The binder covers a patch of a bacterial MoaD/ThiS family protein where prolines, phenylalanines and the C-terminal tail lie among several arginines and lysines. The surface therefore mixes nonpolar side chains with positive charge.

Target sequence: MAINVKLPRPFRRMTQGQTEIVLEGQTIRELLDDLEEKHPGIQAKIFSENNELRRFINVYVNNEDIRFLNGLQTAVKETDKISIISAIAGG

The starting design is a helical minibinder of 93 residues: SDAELDELAELYFRIGDVMAAFLESIKDDPQLYGEAMAGDEDFEGGPEYLRLFREIRRLARRIDNAESDREEIRLLRRLVRVYREFMREYRRQ

Co-folded model of the target and the binder:
């Protein structure tokens, strides 16, 4: 299942300038695993050493923070709008 | 250069970790937390390290909205400088 994911600008250096990338998966976890497979090294920027999302990284599904949904196990579908955003910026 | 941008991007993520840890350390102090999270127009007082923290937040927002690599590099360089000043002021507490 192919889903469009929006990335913060600093990640674009690792994705060949792409502001959005098409990823495959049925949950946020699976999408992030696919992202790592396509762009090795990027999960180290998203996850802490404890294998948890870094606190300054927020992931949104249709403008809802996944921390208020099912976290990384939040289910996704092709019509969802998914964004990875820096919480430092307050967004 | 690519090497400079790579280094600055790495520092951005490390700064993010430190800023998040700082917020966690003050989460149970409503006054400090409120001052750290205040908007630019909403607060102009308090300890210098909190003013610097707010500036780091503003710079991060501008970096995300940068229109060019050159603008992003300029803003990242400033972010690193402000972060170093924040750490110096915070350590003086």

On the binder's first helix, Y12 and F13 rest against target P10, while D6, E10, D17 and E24 form salt bridges with target R13, K45, R54 and R55, respectively. The third helix meets the target's tail at I88 and A89, and the fourth brings D69 and E72 to target R9. All structures and changes in binding described here are computed predictions, not experimental observations. Each mutant is made from the current lead, the best design up to that point, and compared with it.

F13L + A66V is predicted to impair binding severely. In the first helix, F13 lies against target P10, F11, K45 and F56, whereas A66, in a binder loop, only grazes target R9. The mutant cannot be placed reliably on the target. Leucine probably fills the aromatic ring's space poorly, although the valine may share the blame.

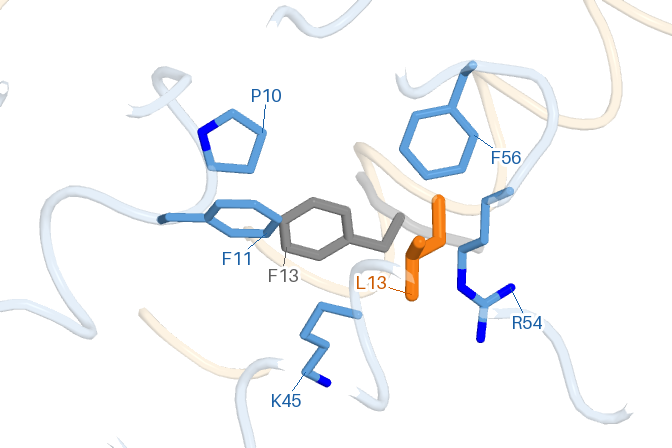
F13L is shown with target P10, F11, K45, R54 and F56, with the old side chain gray, the new one orange and the target's residues blue. These views use one predicted model apiece and draw its polar contacts as dashes; a bond that most other predictions lack is treated as absent in the text.

D69E scores about level with the current lead. Lengthening this fourth-helix acid undoes its salt bridge to target R9, leaving it just brushing target R9, R12 and R13. Meanwhile, binder E72 gains a bridge to target R12, which may compensate. The aspartate stays.

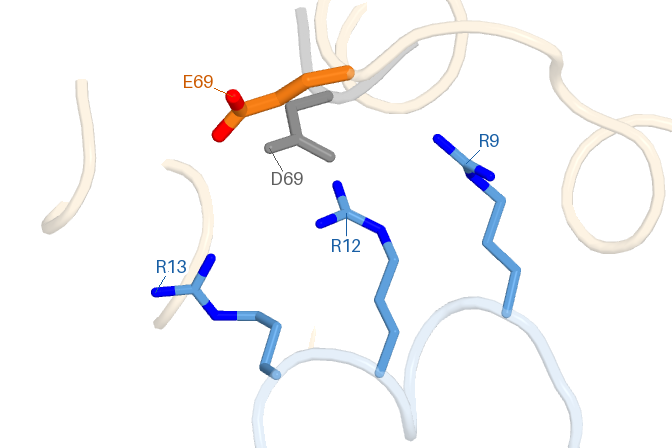
D69E appears beside target R9, R12 and R13.

With D64Y, the predicted effect is neutral. The aspartate in the third helix hardly reaches target P8, R9 and P10, while tyrosine settles against target K6, P8 and I85. A larger side chain can cover more surface without any modelled benefit, and this one is not kept.

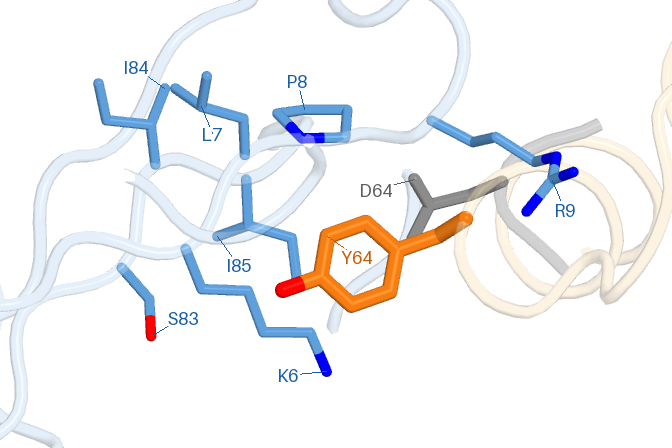
D64Y is drawn among target residues including K6, P8, R9 and I85.

L5E makes the modelled interaction weaker. The first-helix leucine leans on target R13, and the mutant has no dependable bound arrangement. An acid beside an arginine looks attractive on paper, but arginine also has a hydrocarbon stem, and leucine may be the better partner for it.

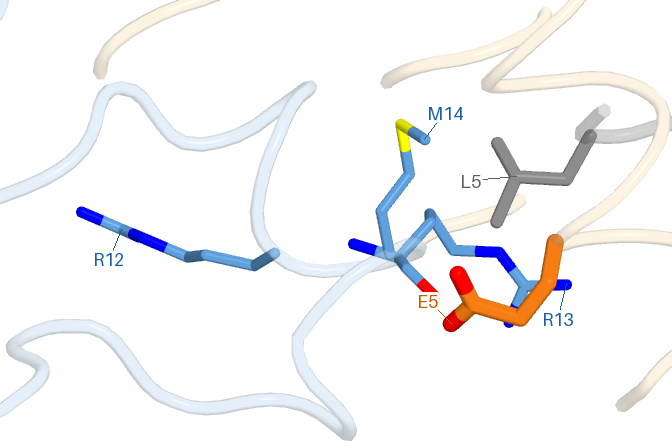
L5E, laid onto the earlier design's pose, is shown with target R12, R13 and M14.

I63E leaves predicted binding essentially unchanged. Isoleucine in the third helix skims target R9 and P10, and glutamate rests more fully on that proline. Elsewhere, binder D2 and R57 gain hydrogen bonds with target R13 and G90, and binder A66 closes on target R9. These gains may be offset by the cost of drawing a charge away from water.

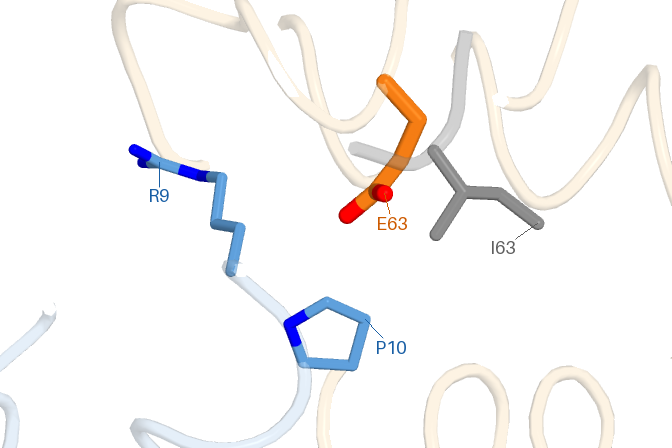
I63E is seen next to target R9 and P10.

For E67N, the model finds no real difference. Both side chains sit in a binder loop at the very edge of target R9's reach, so removing the charge presumably disturbs little. The starting design is still the current lead.

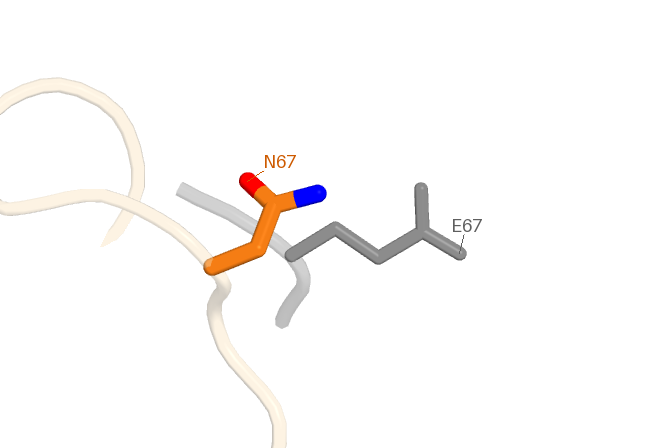
E67N is shown with no target residue near enough to draw.

R61E + D69E also scores about the same. In the third helix, R61 lies against target A89 and hydrogen-bonds to its backbone, while glutamate keeps only a glancing contact. Binder E69 pairs with target R12 in place of R9, and binder D64 gains a hydrogen bond to the backbone of target S86. Gains and losses may cancel, and neither substitution is retained.

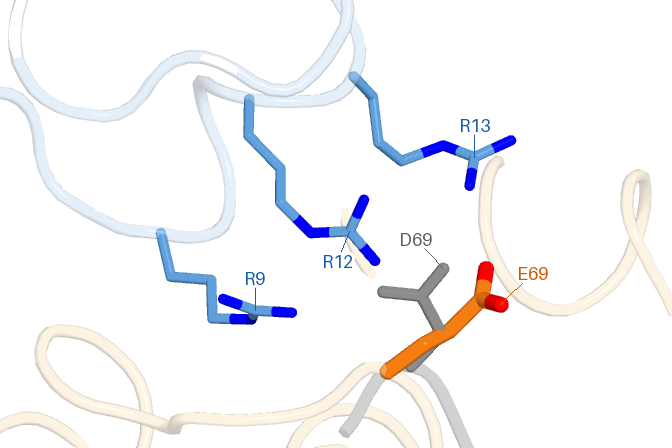
D69E from this pair is drawn with target R9, R12 and R13.

A9V is predicted to improve binding. Alanine at this first-helix position has no lasting contact with the target, but valine reaches target P10 and R13. Binder E72 also picks up a salt bridge to target R12. The added methyl groups plausibly fill a gap between the proline ring and the arginine stem, burying nonpolar surface. A9V is carried forward.

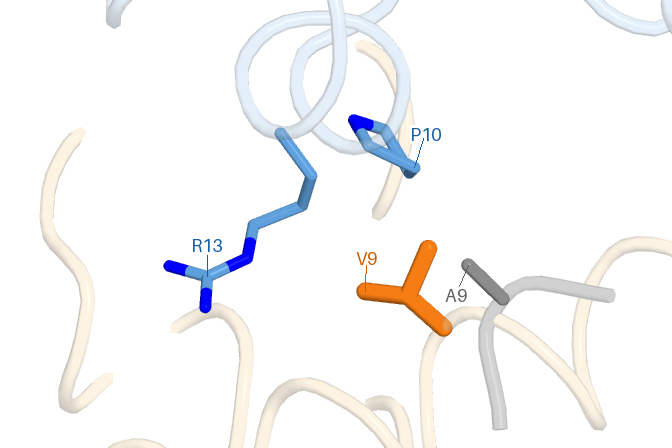
A9V is shown alongside target P10 and R13.

E72P scores below the new current lead. The fourth-helix glutamate lies along target R9 and forms salt bridges with both R9 and R12, whereas proline holds no stable contact. Proline lacks the charge and the backbone hydrogen that a helix needs, and either could matter. Distant contacts change too: binder V9 leaves target R13, which pairs with binder D2.

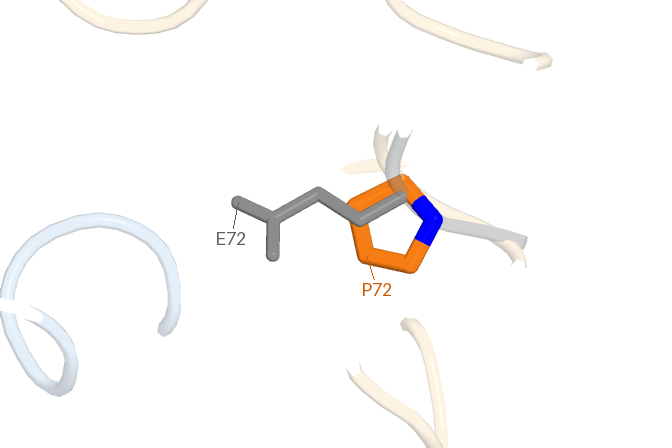
E72P is shown with the old binder laid onto the new pose and no target residue within drawing range.

M19K + D64S is far less likely to bind, by the model. In the current lead, first-helix M19 touches target I88, while binder D64 rests on target P8 and shares a backbone hydrogen bond with target R9. No trustworthy complex emerges for the mutant. Putting a charged lysine against an isoleucine, on an already positive target, is a reasonable suspect, but the serine's part cannot be separated out.

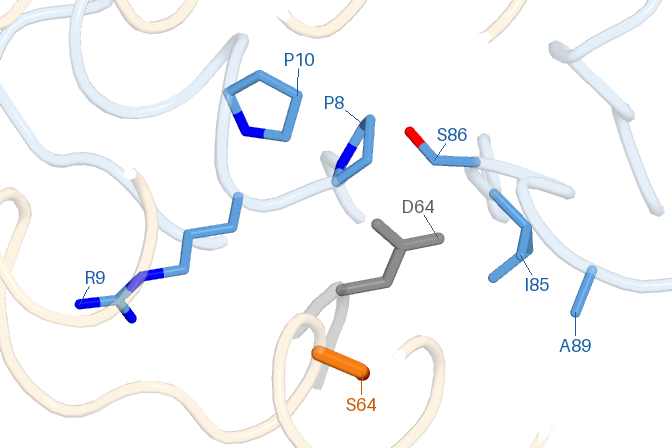
D64S appears with target P8, R9, P10, I85, S86 and A89.

The predicted effect of E10S + R57H + S68Q is negative. Serine gives up the first helix's salt bridge to target K45. In the third helix, R57 lies on target I88 and hydrogen-bonds to its backbone, while histidine bonds to the backbone of target G90 instead. Binder loop position 68 loses a faint contact with target R9. The whole binder also shifts, so no single substitution can be held responsible.

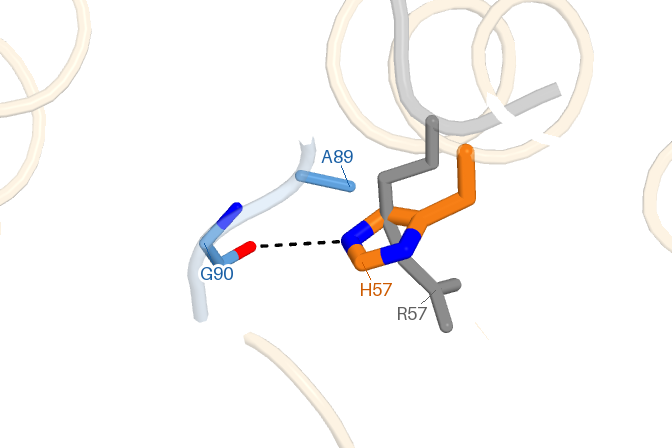
R57H is drawn near target A89 and G90, with the old binder laid onto the new pose.

With D17E + A20V, the modelled interaction gets stronger. Both first-helix positions keep their partners: the acid bridges to target R54 and touches target F56, and residue 20 sits against target R55 and F56. The contacts alone do not explain the gain, though a longer acid or a bulkier nonpolar group might fit more snugly. Both substitutions join the current lead.

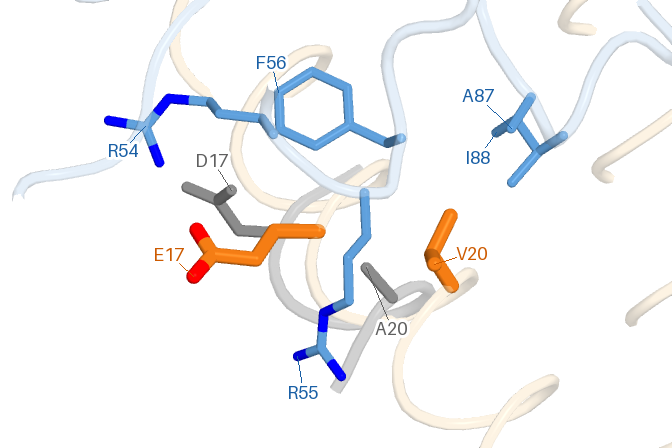
D17E and A20V are shown with target R54, R55, F56, A87 and I88.

D69W scores far below the current lead. By now the fourth-helix aspartate bridges to target R9 and R12, and tryptophan merely brushes the latter. Glutamate is tolerated here in the starting design even without a bridge, which suggests that the trouble lies in losing negative charge near the arginines, in the ring's bulk, or in both.

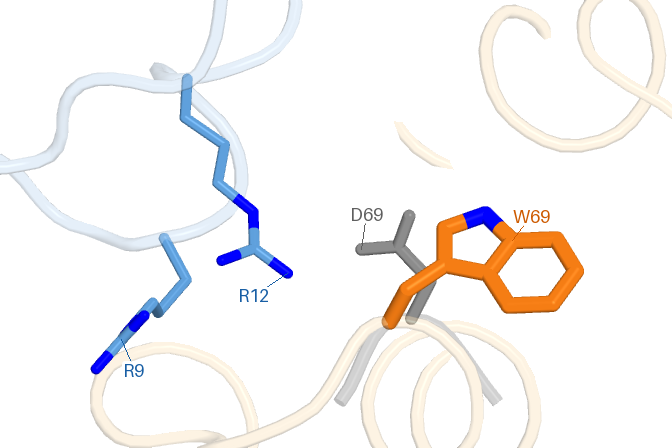
D69W is seen beside target R9 and R12.

A60F makes the design more likely to bind, by the model. From the third helix, alanine reaches target I88 and A89, and phenylalanine keeps these while extending to target F56. Binder Y12 now meets that ring too, and second-helix M37 touches target G91. The new ring seems to tie the tail and target F56 into one hydrophobic cluster. A60F is kept.

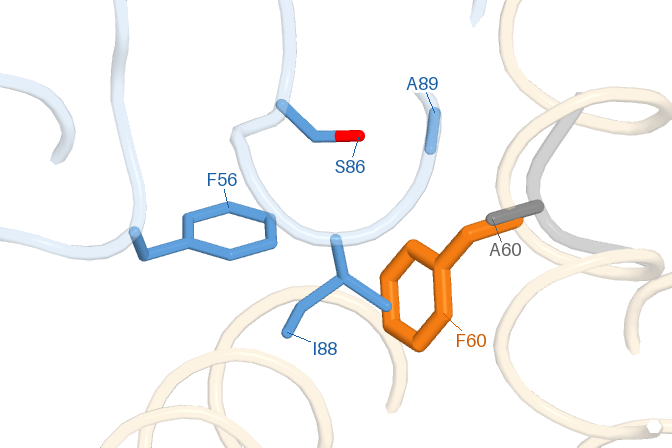
A60F is drawn with target F56, S86, I88 and A89.

For L50I + D64E + Y90L, the predicted effect is positive. Binder positions 50 and 90, in the third and fourth helices, have no persistent target contact before or after. Glutamate at 64 preserves the aspartate's contacts with target P8, R9 and S86, and additionally presses against that serine and hydrogen-bonds to its backbone. Longer reach is a plausible explanation, but the other substitutions could act through the binder's fold. All three go forward.

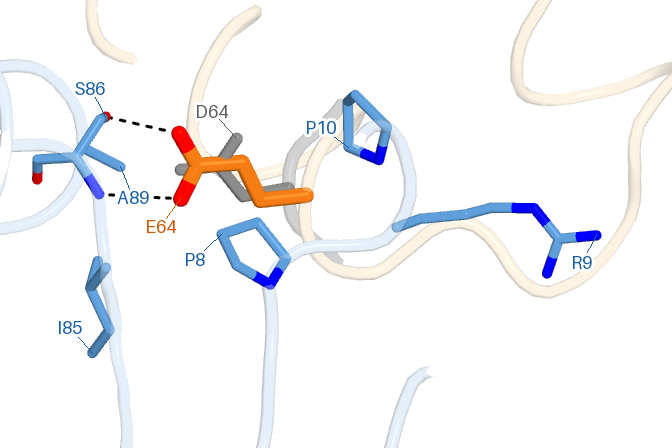
D64E appears among target P8, R9, P10, I85, S86 and A89.

E72I is predicted to impair binding greatly. Isoleucine lies against target R9 and R12 but cannot replace the glutamate's salt bridge to R9. Binder V9, F13 and M37 also lose touch with target R13, M14 and G91, respectively. Together with the proline result, this suggests that position 72 needs charge as well as contact.

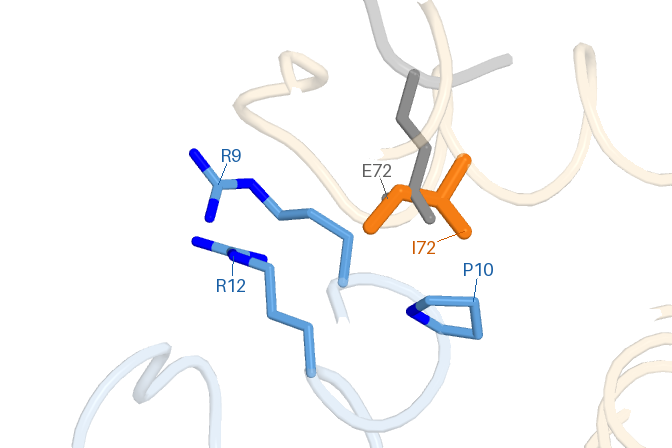
E72I is shown next to target R9, P10 and R12.

With F60K, the modelled interaction becomes much weaker. Of the phenylalanine's target partners, F56, I88 and A89, lysine retains only I88. Binder Y12 and F13 also come away from target F56, although binder E17 moves onto it. The likely reading is that a flexible, charged chain breaks up the cluster that the ring supports.

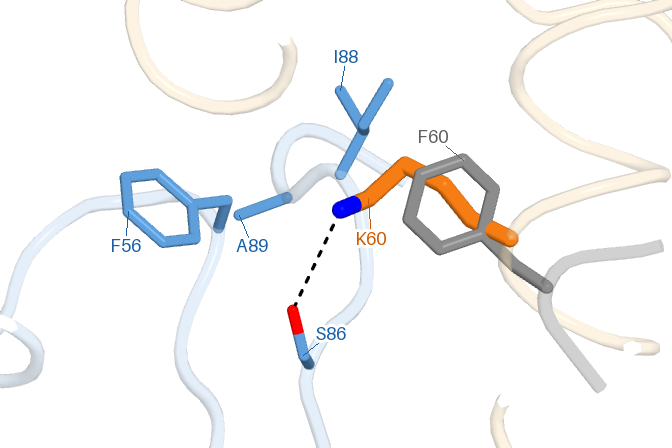
F60K is seen with target F56, S86, I88 and A89.

Y12W has no appreciable effect on predicted binding. The first-helix tyrosine rests on target P10 and F56, and tryptophan adds target P8 and F11. The site appears to accept either aromatic ring without rewarding the larger one, so tyrosine remains.

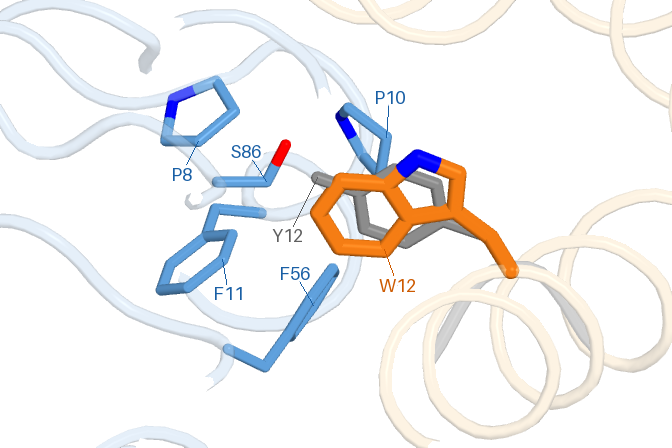
Y12W is drawn among target P8, P10, F11, F56 and S86.

E10Q + F13Y + E72D scores far below the current lead. Glutamine reduces the salt bridge with target K45 to a hydrogen bond. Tyrosine keeps target F11, K45 and F56 but loses M14, perhaps because its hydroxyl suits that nonpolar spot poorly. Aspartate still bridges to target R9 and adds R12. Elsewhere, binder R57 and E64 lose hydrogen bonds to the target's backbone. Each change looks conservative, and their separate costs are unknown.

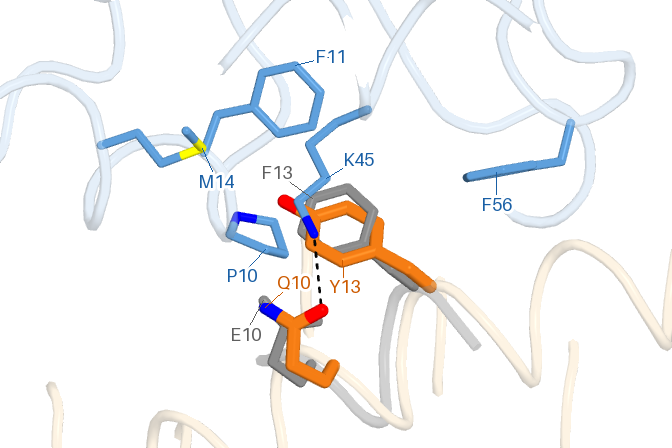
F13Y and E10Q are shown with target P10, F11, M14, K45 and F56.

The best design overall carries A9V + D17E + A20V + L50I + A60F + D64E + Y90L. It is predicted to bind far better than the starting design, and its interface is modelled with confidence.

Final sequence: SDAELDELVELYFRIGEVMVAFLESIKDDPQLYGEAMAGDEDFEGGPEYIRLFREIRRLFRRIENAESDREEIRLLRRLVRVYREFMRELRRQ

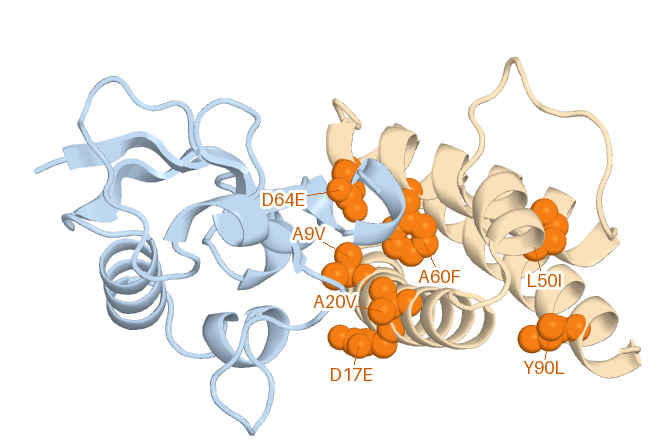
The whole final complex shows the target in pale blue, the binder in pale orange and the side chains that differ from the start as orange spheres.

Against this target, the predictions favor a well-filled hydrophobic centre bordered by acids. The clearest individual gains come from valine at binder position 9, against target P10 and R13, and phenylalanine at 60, spanning target F56, I88 and A89. Around these, the binder does well in the model with leucine at 5 and an aromatic ring at 12. Binder F13, M19 and V20 complete the nonpolar surface, though the evidence for them comes only from combined substitutions.

At the border, the predictions favor acids at binder positions 69 and 72, facing target R9 and R12. The best design also pairs its D6, E10, E17 and E24 with target R13, K45, R54 and R55, and uses its R57 and E64 to hydrogen-bond to the backbone of the tail. By the model, the things to avoid are charges at nonpolar binder positions such as 5 and 60, and nonpolar replacements for the fourth-helix acids. Extra bulk alone, as with tryptophan at 12 or tyrosine at 64, brings no predicted gain.